Changing a nanobody's interface with a predicted lactoylglutathione lyase from Thermoactinomycetaceae

Target sequence: MYQKIHREGIEVHRWVEPSGIYETHLHVRDLKKSVSFYQNQLGLKLCYSEPERKLAFFWVGQARQQMLGLWEKPEDQIVRSHFAFSVSLRDLELAPAFLAEQGIKYRDFFGNPGGEPTVHSWMPAASLYFEDPDGHSLEYIALLPEGPRPELGAIPLSRWRELHQQIDKK

Starting nanobody (VHH): QVQLVESGGGLVQPGGSLRLSCVASGFTLSEYVNNWFRQAPGKEREFVAGVDMTGRSTYYADSVKGRFTVSRDDAKNTVYLQMNSLKPEDTGVYYCKRKDYGGVDYLWGQGTQVTVSS

The site combined a target loop around F109, F110 and N112, a stretch from P150 to P156, and a patch including R80, H82, H120 and S137. The nanobody's CDR2 lay along the P150 stretch and CDR3 reached the patch, while all three CDRs and framework residue F47 met the loop. Numbering runs sequentially along each chain and follows no antibody scheme. All structures and outcomes here were computed, and none was measured. Each trial was compared with the baseline, meaning the best design up to then.

Trial 1 combined G102N and V104Y in CDR3. The backbone of G102 had hydrogen-bonded to target H82 and S137, while V104 lay against target R80, S81 and H82 and bonded to R80 through its backbone. In summary, the pair was a predicted setback. No reliable binding pose emerged, so there were no new contacts to read. A loop lying this close to the target may lack room for larger side chains, though either change could have been responsible.

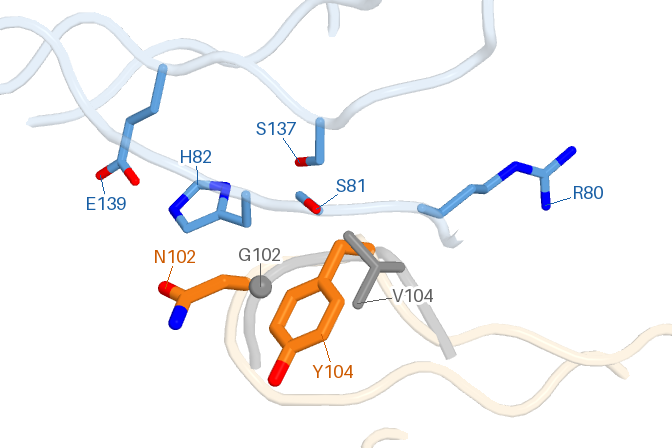
G102N and V104Y near target R80, S81, H82 and S137, with old side chains gray, new ones orange and target residues blue. These views use one predicted model apiece and draw its polar contacts as dashes; the description keeps to bonds found in a majority of the models.

Trial 2 paired K99D with V104W. K99 had bonded to the backbone of target F109 and rested on F110, and V104 sat on target R80 to H82. As a result of these changes, predicted affinity was lost, and the starting design remained the baseline. Again the complex could not be placed with confidence. Both trials had put a large aromatic at 104, which made crowding a suspect, but the charge reversal at 99 could also have mattered.

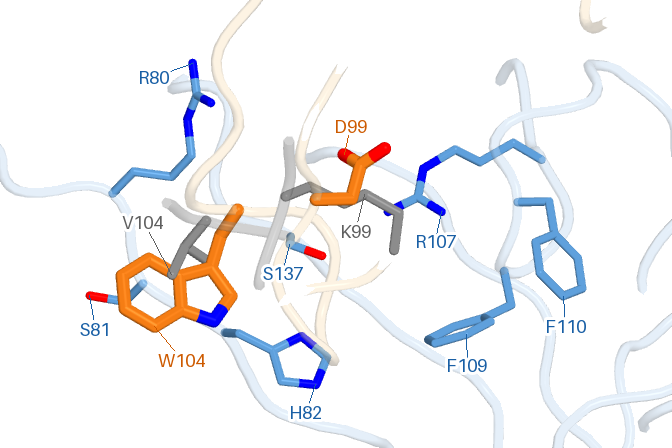
K99D and V104W with target R80, H82, R107, F109 and F110.

Trial 3 tried D52E with K99Y. D52 in CDR2 had touched target F110 and bonded to the A154 backbone, and K99 had its contacts with target F109 and F110. The predicted call was enhanced binding, and both changes entered the baseline. E52 kept only the F110 contact, but Y99 lay against target R107 and bonded to the backbone of F109, F110 and G111. Binder M53 also reached target F109, although a few contacts elsewhere dropped out. The fuller hold on the loop backbone was a plausible cause, but neither change was tested alone.

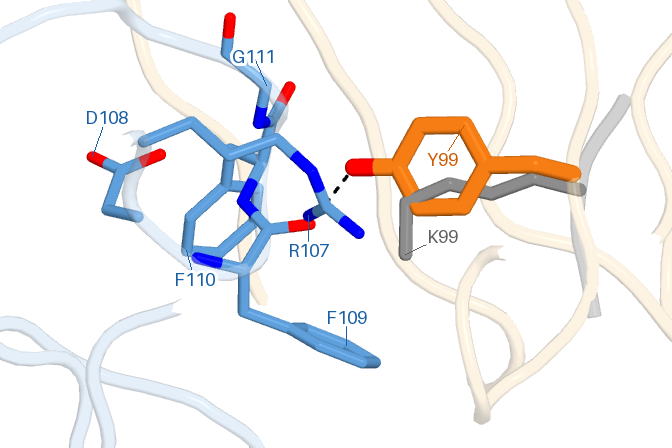
K99Y beside target R107 and the F109 to G111 loop.

Trial 4 was S57N in CDR2, where serine had bonded to the backbone of target L152 and A154 and leaned on A154. Introduced into this binder, it was a predicted improvement and was carried forward. N57 kept both bonds and also touched target F110. Binder E52 gained contact with target A154, and binder F47 traded target F110 for P113. The longer polar side chain probably helped by bridging two parts of the site.

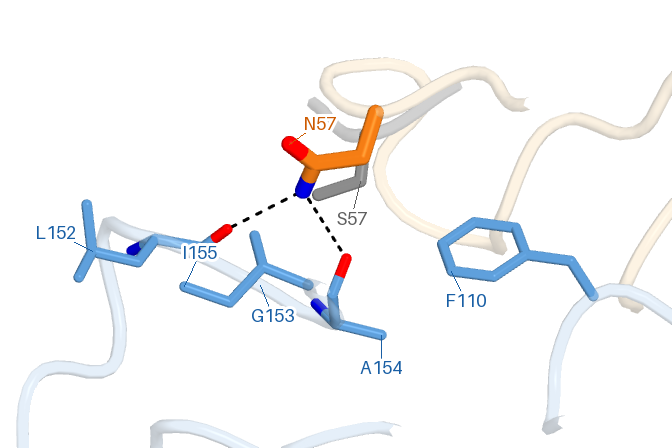
S57N with target F110, L152 and A154.

Trial 5 was R56Y, replacing a CDR2 arginine that bonded to the backbone of target E151. In summary, the change was predicted to be neutral, and R56 stayed. Y56 found no lasting contact, while binder E52 picked up a bond to the target A154 backbone. Either the arginine's bond was worth little or the new one offset its loss.

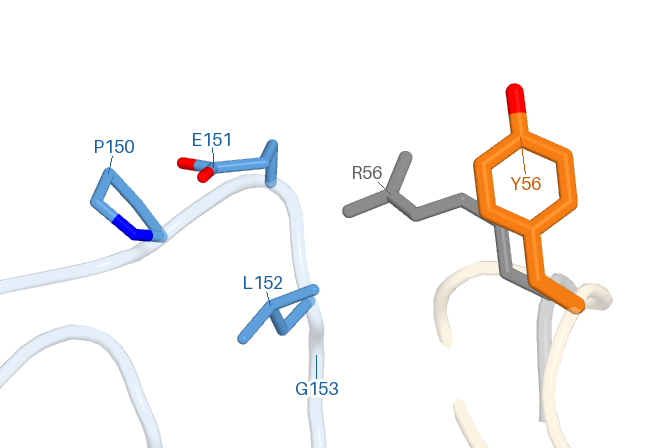
R56Y near target P150, E151 and L152.

Trial 6 was Y99P. The tyrosine had lain against target R107 and bonded to it and to the backbone of F109 and G111. As a result of this change, a great deal of predicted affinity was lost. P99 made no stable contact, and binder F47 and M53 lost contacts with the same target loop. Proline has no hydrogen-bond donor and restricts the backbone, so it may have both removed an anchor and distorted CDR3.

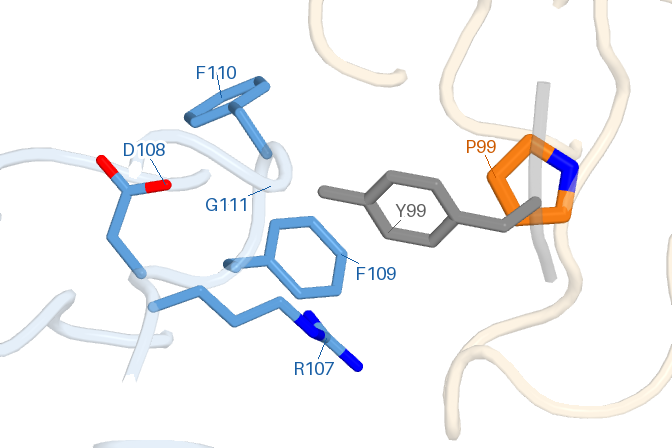
Y99P with target R107, F109, F110 and G111.

Trial 7 combined Y59S in CDR2 with Y106E in CDR3. Y59 had rested on target F110 and P156, and Y106 had lain against target R80 and bonded to E131. The predicted call was greatly enhanced binding, and this became the baseline. S59 kept the F110 contact and bonded to target N112, while E106 formed a salt bridge with target R80. The backbone of binder Y60 also bonded to N112, E52 bonded to the target A154 backbone, and F47 returned to target F110. The smaller residue at 59 may have let the surfaces settle together while the acid complemented the arginine, but their shares could not be separated.

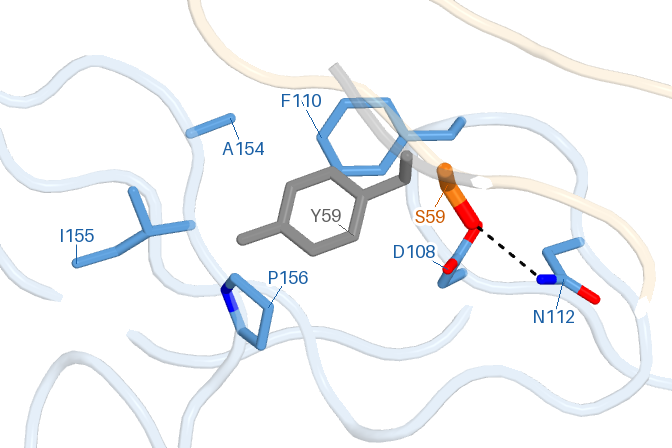
Y59S with target F110, N112 and P156.

Trial 8 paired E52T with S59G. E52 had touched target F109, F110 and A154 and bonded to the A154 backbone, and S59 had met target F110 and N112. Introduced together, they were a predicted setback and were dropped. T52 still touched both phenylalanines but no longer reached A154, and G59 only grazed F110. Each change removed a hydrogen bond, which probably contributed to the loss.

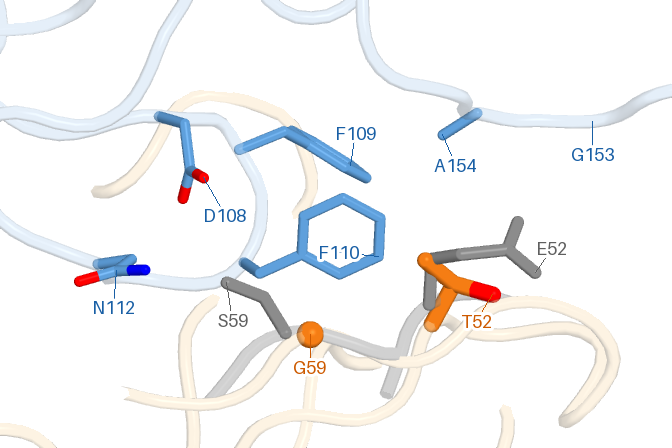
E52T and S59G with target F109, F110, N112 and A154.

Trial 9 combined N57G and Y99T. N57 had linked target F110 to the L152 and A154 backbone, while Y99 held target R107 and the F109 to G111 backbone. In summary, this was a predicted setback. G57 made only glancing contacts, T99 had no persistent ones, and a salt bridge from binder E44 to target K105 disappeared. Both replacements were probably too short to reach their partners.

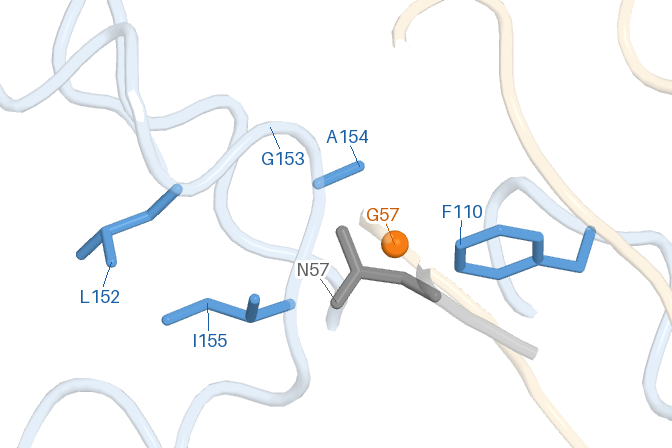
N57G with target F110, L152 and A154.

Trial 10 tried R56L with Y99H, altering the residue bonded to the target E151 backbone and the one holding target R107 and the F109 to G111 backbone. As a result, predicted affinity was neither gained nor lost, and the baseline stood. L56 merely brushed E151, and H99 kept just the bond to the F109 backbone. Much of the tyrosine's network therefore looked dispensable.

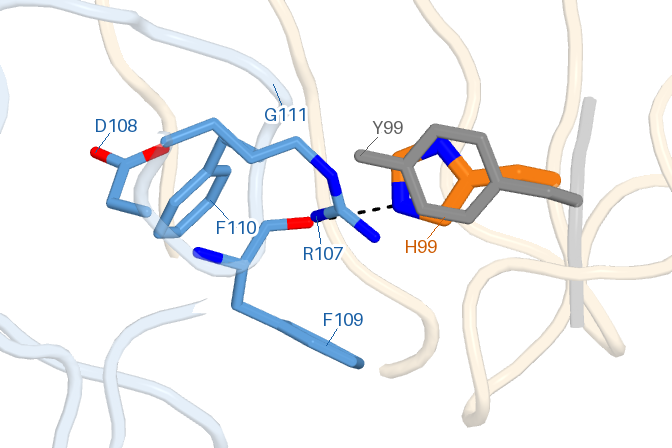
Y99H with target R107, F109, F110 and G111.

Trial 11 was E106D, shortening the acid that paired with target R80. The predicted call was no real effect on binding, and E106 stayed. D106 kept the salt bridge, which suggested that charge mattered more than length here.

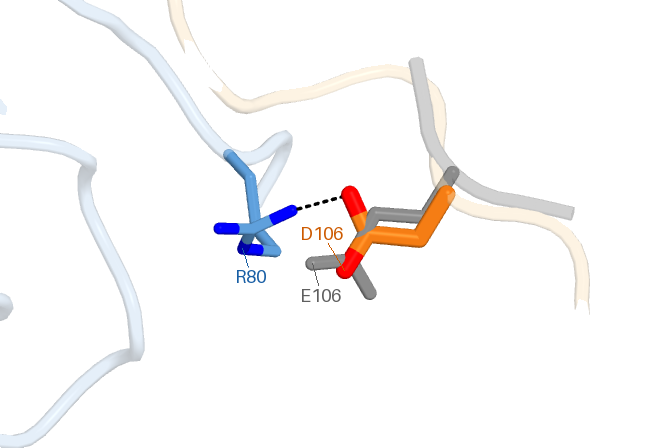
E106D beside target R80.

Trial 12 was T58M, at a CDR2 position that hardly touched target F110. Introduced into this binder, it was predicted to be neutral and was not kept. Methionine was just as marginal, so its extra hydrophobic surface apparently found nothing to cover.

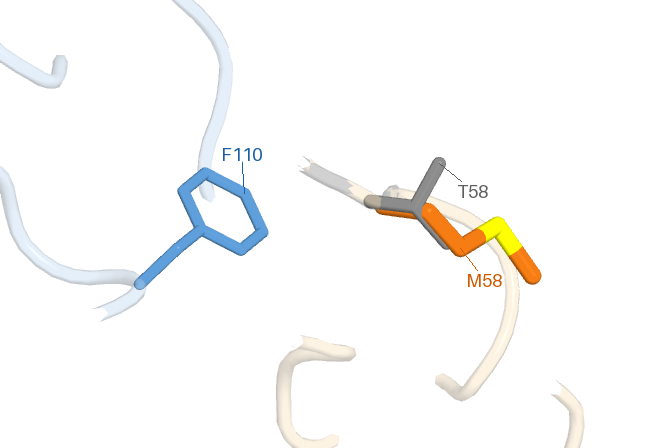
T58M near target F110.

Trial 13 was R56H, again replacing the arginine bonded to the target E151 backbone. In summary, it was neutral in the prediction, and R56 remained. H56 had no consistent partner, while binder S59 gained a bond to target D108. Position 56 seemed to contribute little.

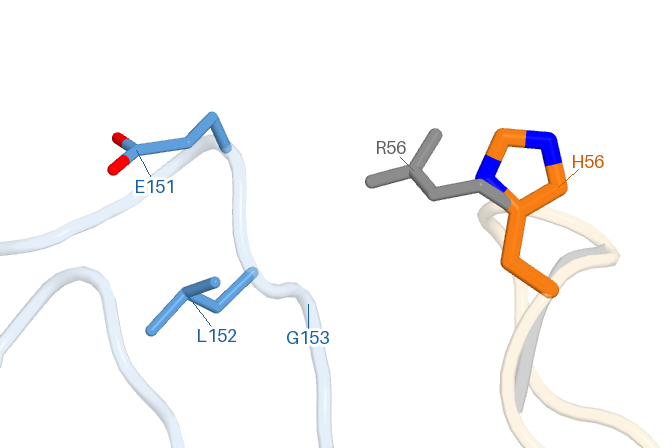
R56H near target E151, L152 and G153.

Trial 14 paired N57G with S59Y. N57 had met target F110, L152 and A154, and S59 had touched target F110 and bonded to N112. As a result of the pair, predicted affinity fell sharply. G57 lost its backbone bonds to the target. Y59 touched F110, N112 and P156 and still bonded to N112, but the bonds from binder Y60 to target N112 and binder E52 to target A154 vanished. Both had appeared in trial 7, so the ring may have propped the surfaces apart, although the glycine could also have carried much of the cost.

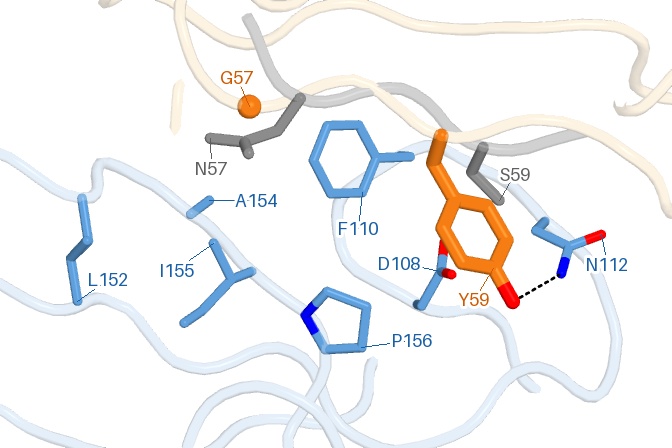
N57G and S59Y with target F110, N112, L152, A154 and P156.

Trial 15 made N57Y and S59F, replacing the same two residues that bonded to target L152, A154 and N112. The predicted call was greatly reduced binding. Y57 lay against target I155 and F59 against F110 and P156, but neither made a hydrogen bond. Binder E52 lost its bond to target A154, and both E52 and M53 lost contact with target F109. The added aromatic packing apparently could not replace the polar fit.

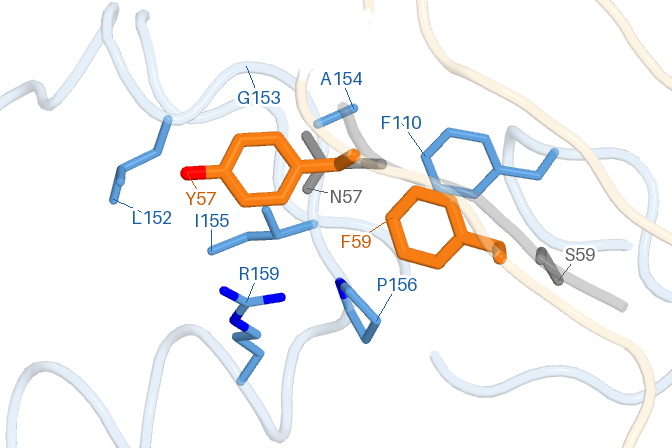
N57Y and S59F with target F110, A154, I155 and P156.

Trial 16 was Y99H alone, at the tyrosine holding target R107 and the F109 to G111 backbone. Introduced into this binder, it was a predicted neutral change, and Y99 stayed. As in trial 10, histidine kept only the F109 backbone bond. A ring able to donate that bond seemed sufficient, even without touching R107.

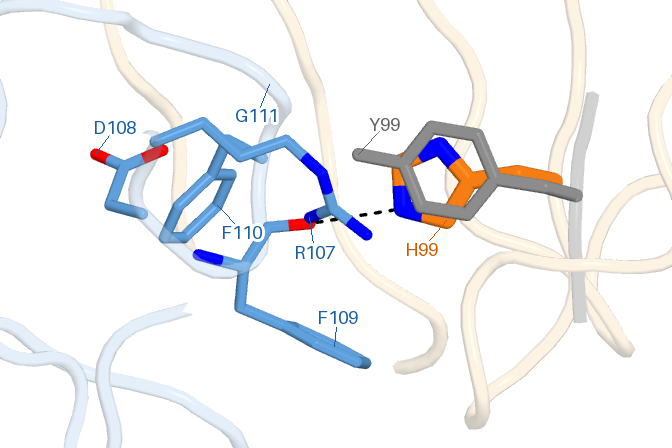
Y99H beside target R107 and the F109 to G111 loop.

Trial 17 was R56K, which kept the positive charge at the position bonded to the target E151 backbone. In summary, it was another predicted neutral change and was not adopted. K56 scarcely reached E151, again suggesting that this bond was optional.

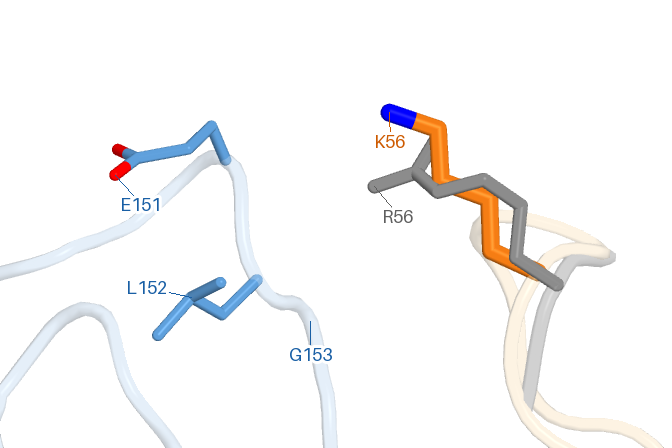
R56K near target E151, L152 and G153.

The best design overall was the one from trial 7, carrying D52E, S57N, Y59S, K99Y and Y106E. Its interface was modelled with confidence, and it was predicted to bind far better than the starting nanobody.

Final sequence: QVQLVESGGGLVQPGGSLRLSCVASGFTLSEYVNNWFRQAPGKEREFVAGVEMTGRNTSYADSVKGRFTVSRDDAKNTVYLQMNSLKPEDTGVYYCKRYDYGGVDELWGQGTQVTVSS

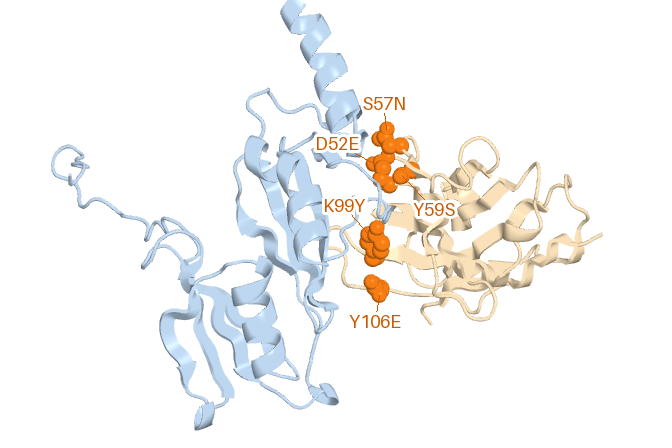
The whole final complex, with the target pale blue, the binder pale orange and the side chains that differ from the start shown as orange spheres.

The predictions favored a binder that surrounded target F109 and F110 while hydrogen-bonding to the nearby backbone. Binder V33, F47, E52, M53 and Y101 supplied much of the packing, with Y101 also reaching target H120, W122 and M123. Position 99 was best served by a ring with a hydrogen-bond donor, either tyrosine or histidine. In CDR2, the favored set was glutamate at 52 reaching target A154, asparagine at 57 bonding to the target L152 and A154 backbone, and a small polar serine at 59 facing target N112. Either acid at 106 paired with target R80, and binder 56 and 58 tolerated everything tried.

The clearest thing to avoid was proline at 99. The predictions also disfavored glycine or aromatics at 57 and 59, threonine at 52 or 99, aspartate at 99, and larger residues at 102 and 104, though these were all tested in pairs and their individual costs remained uncertain.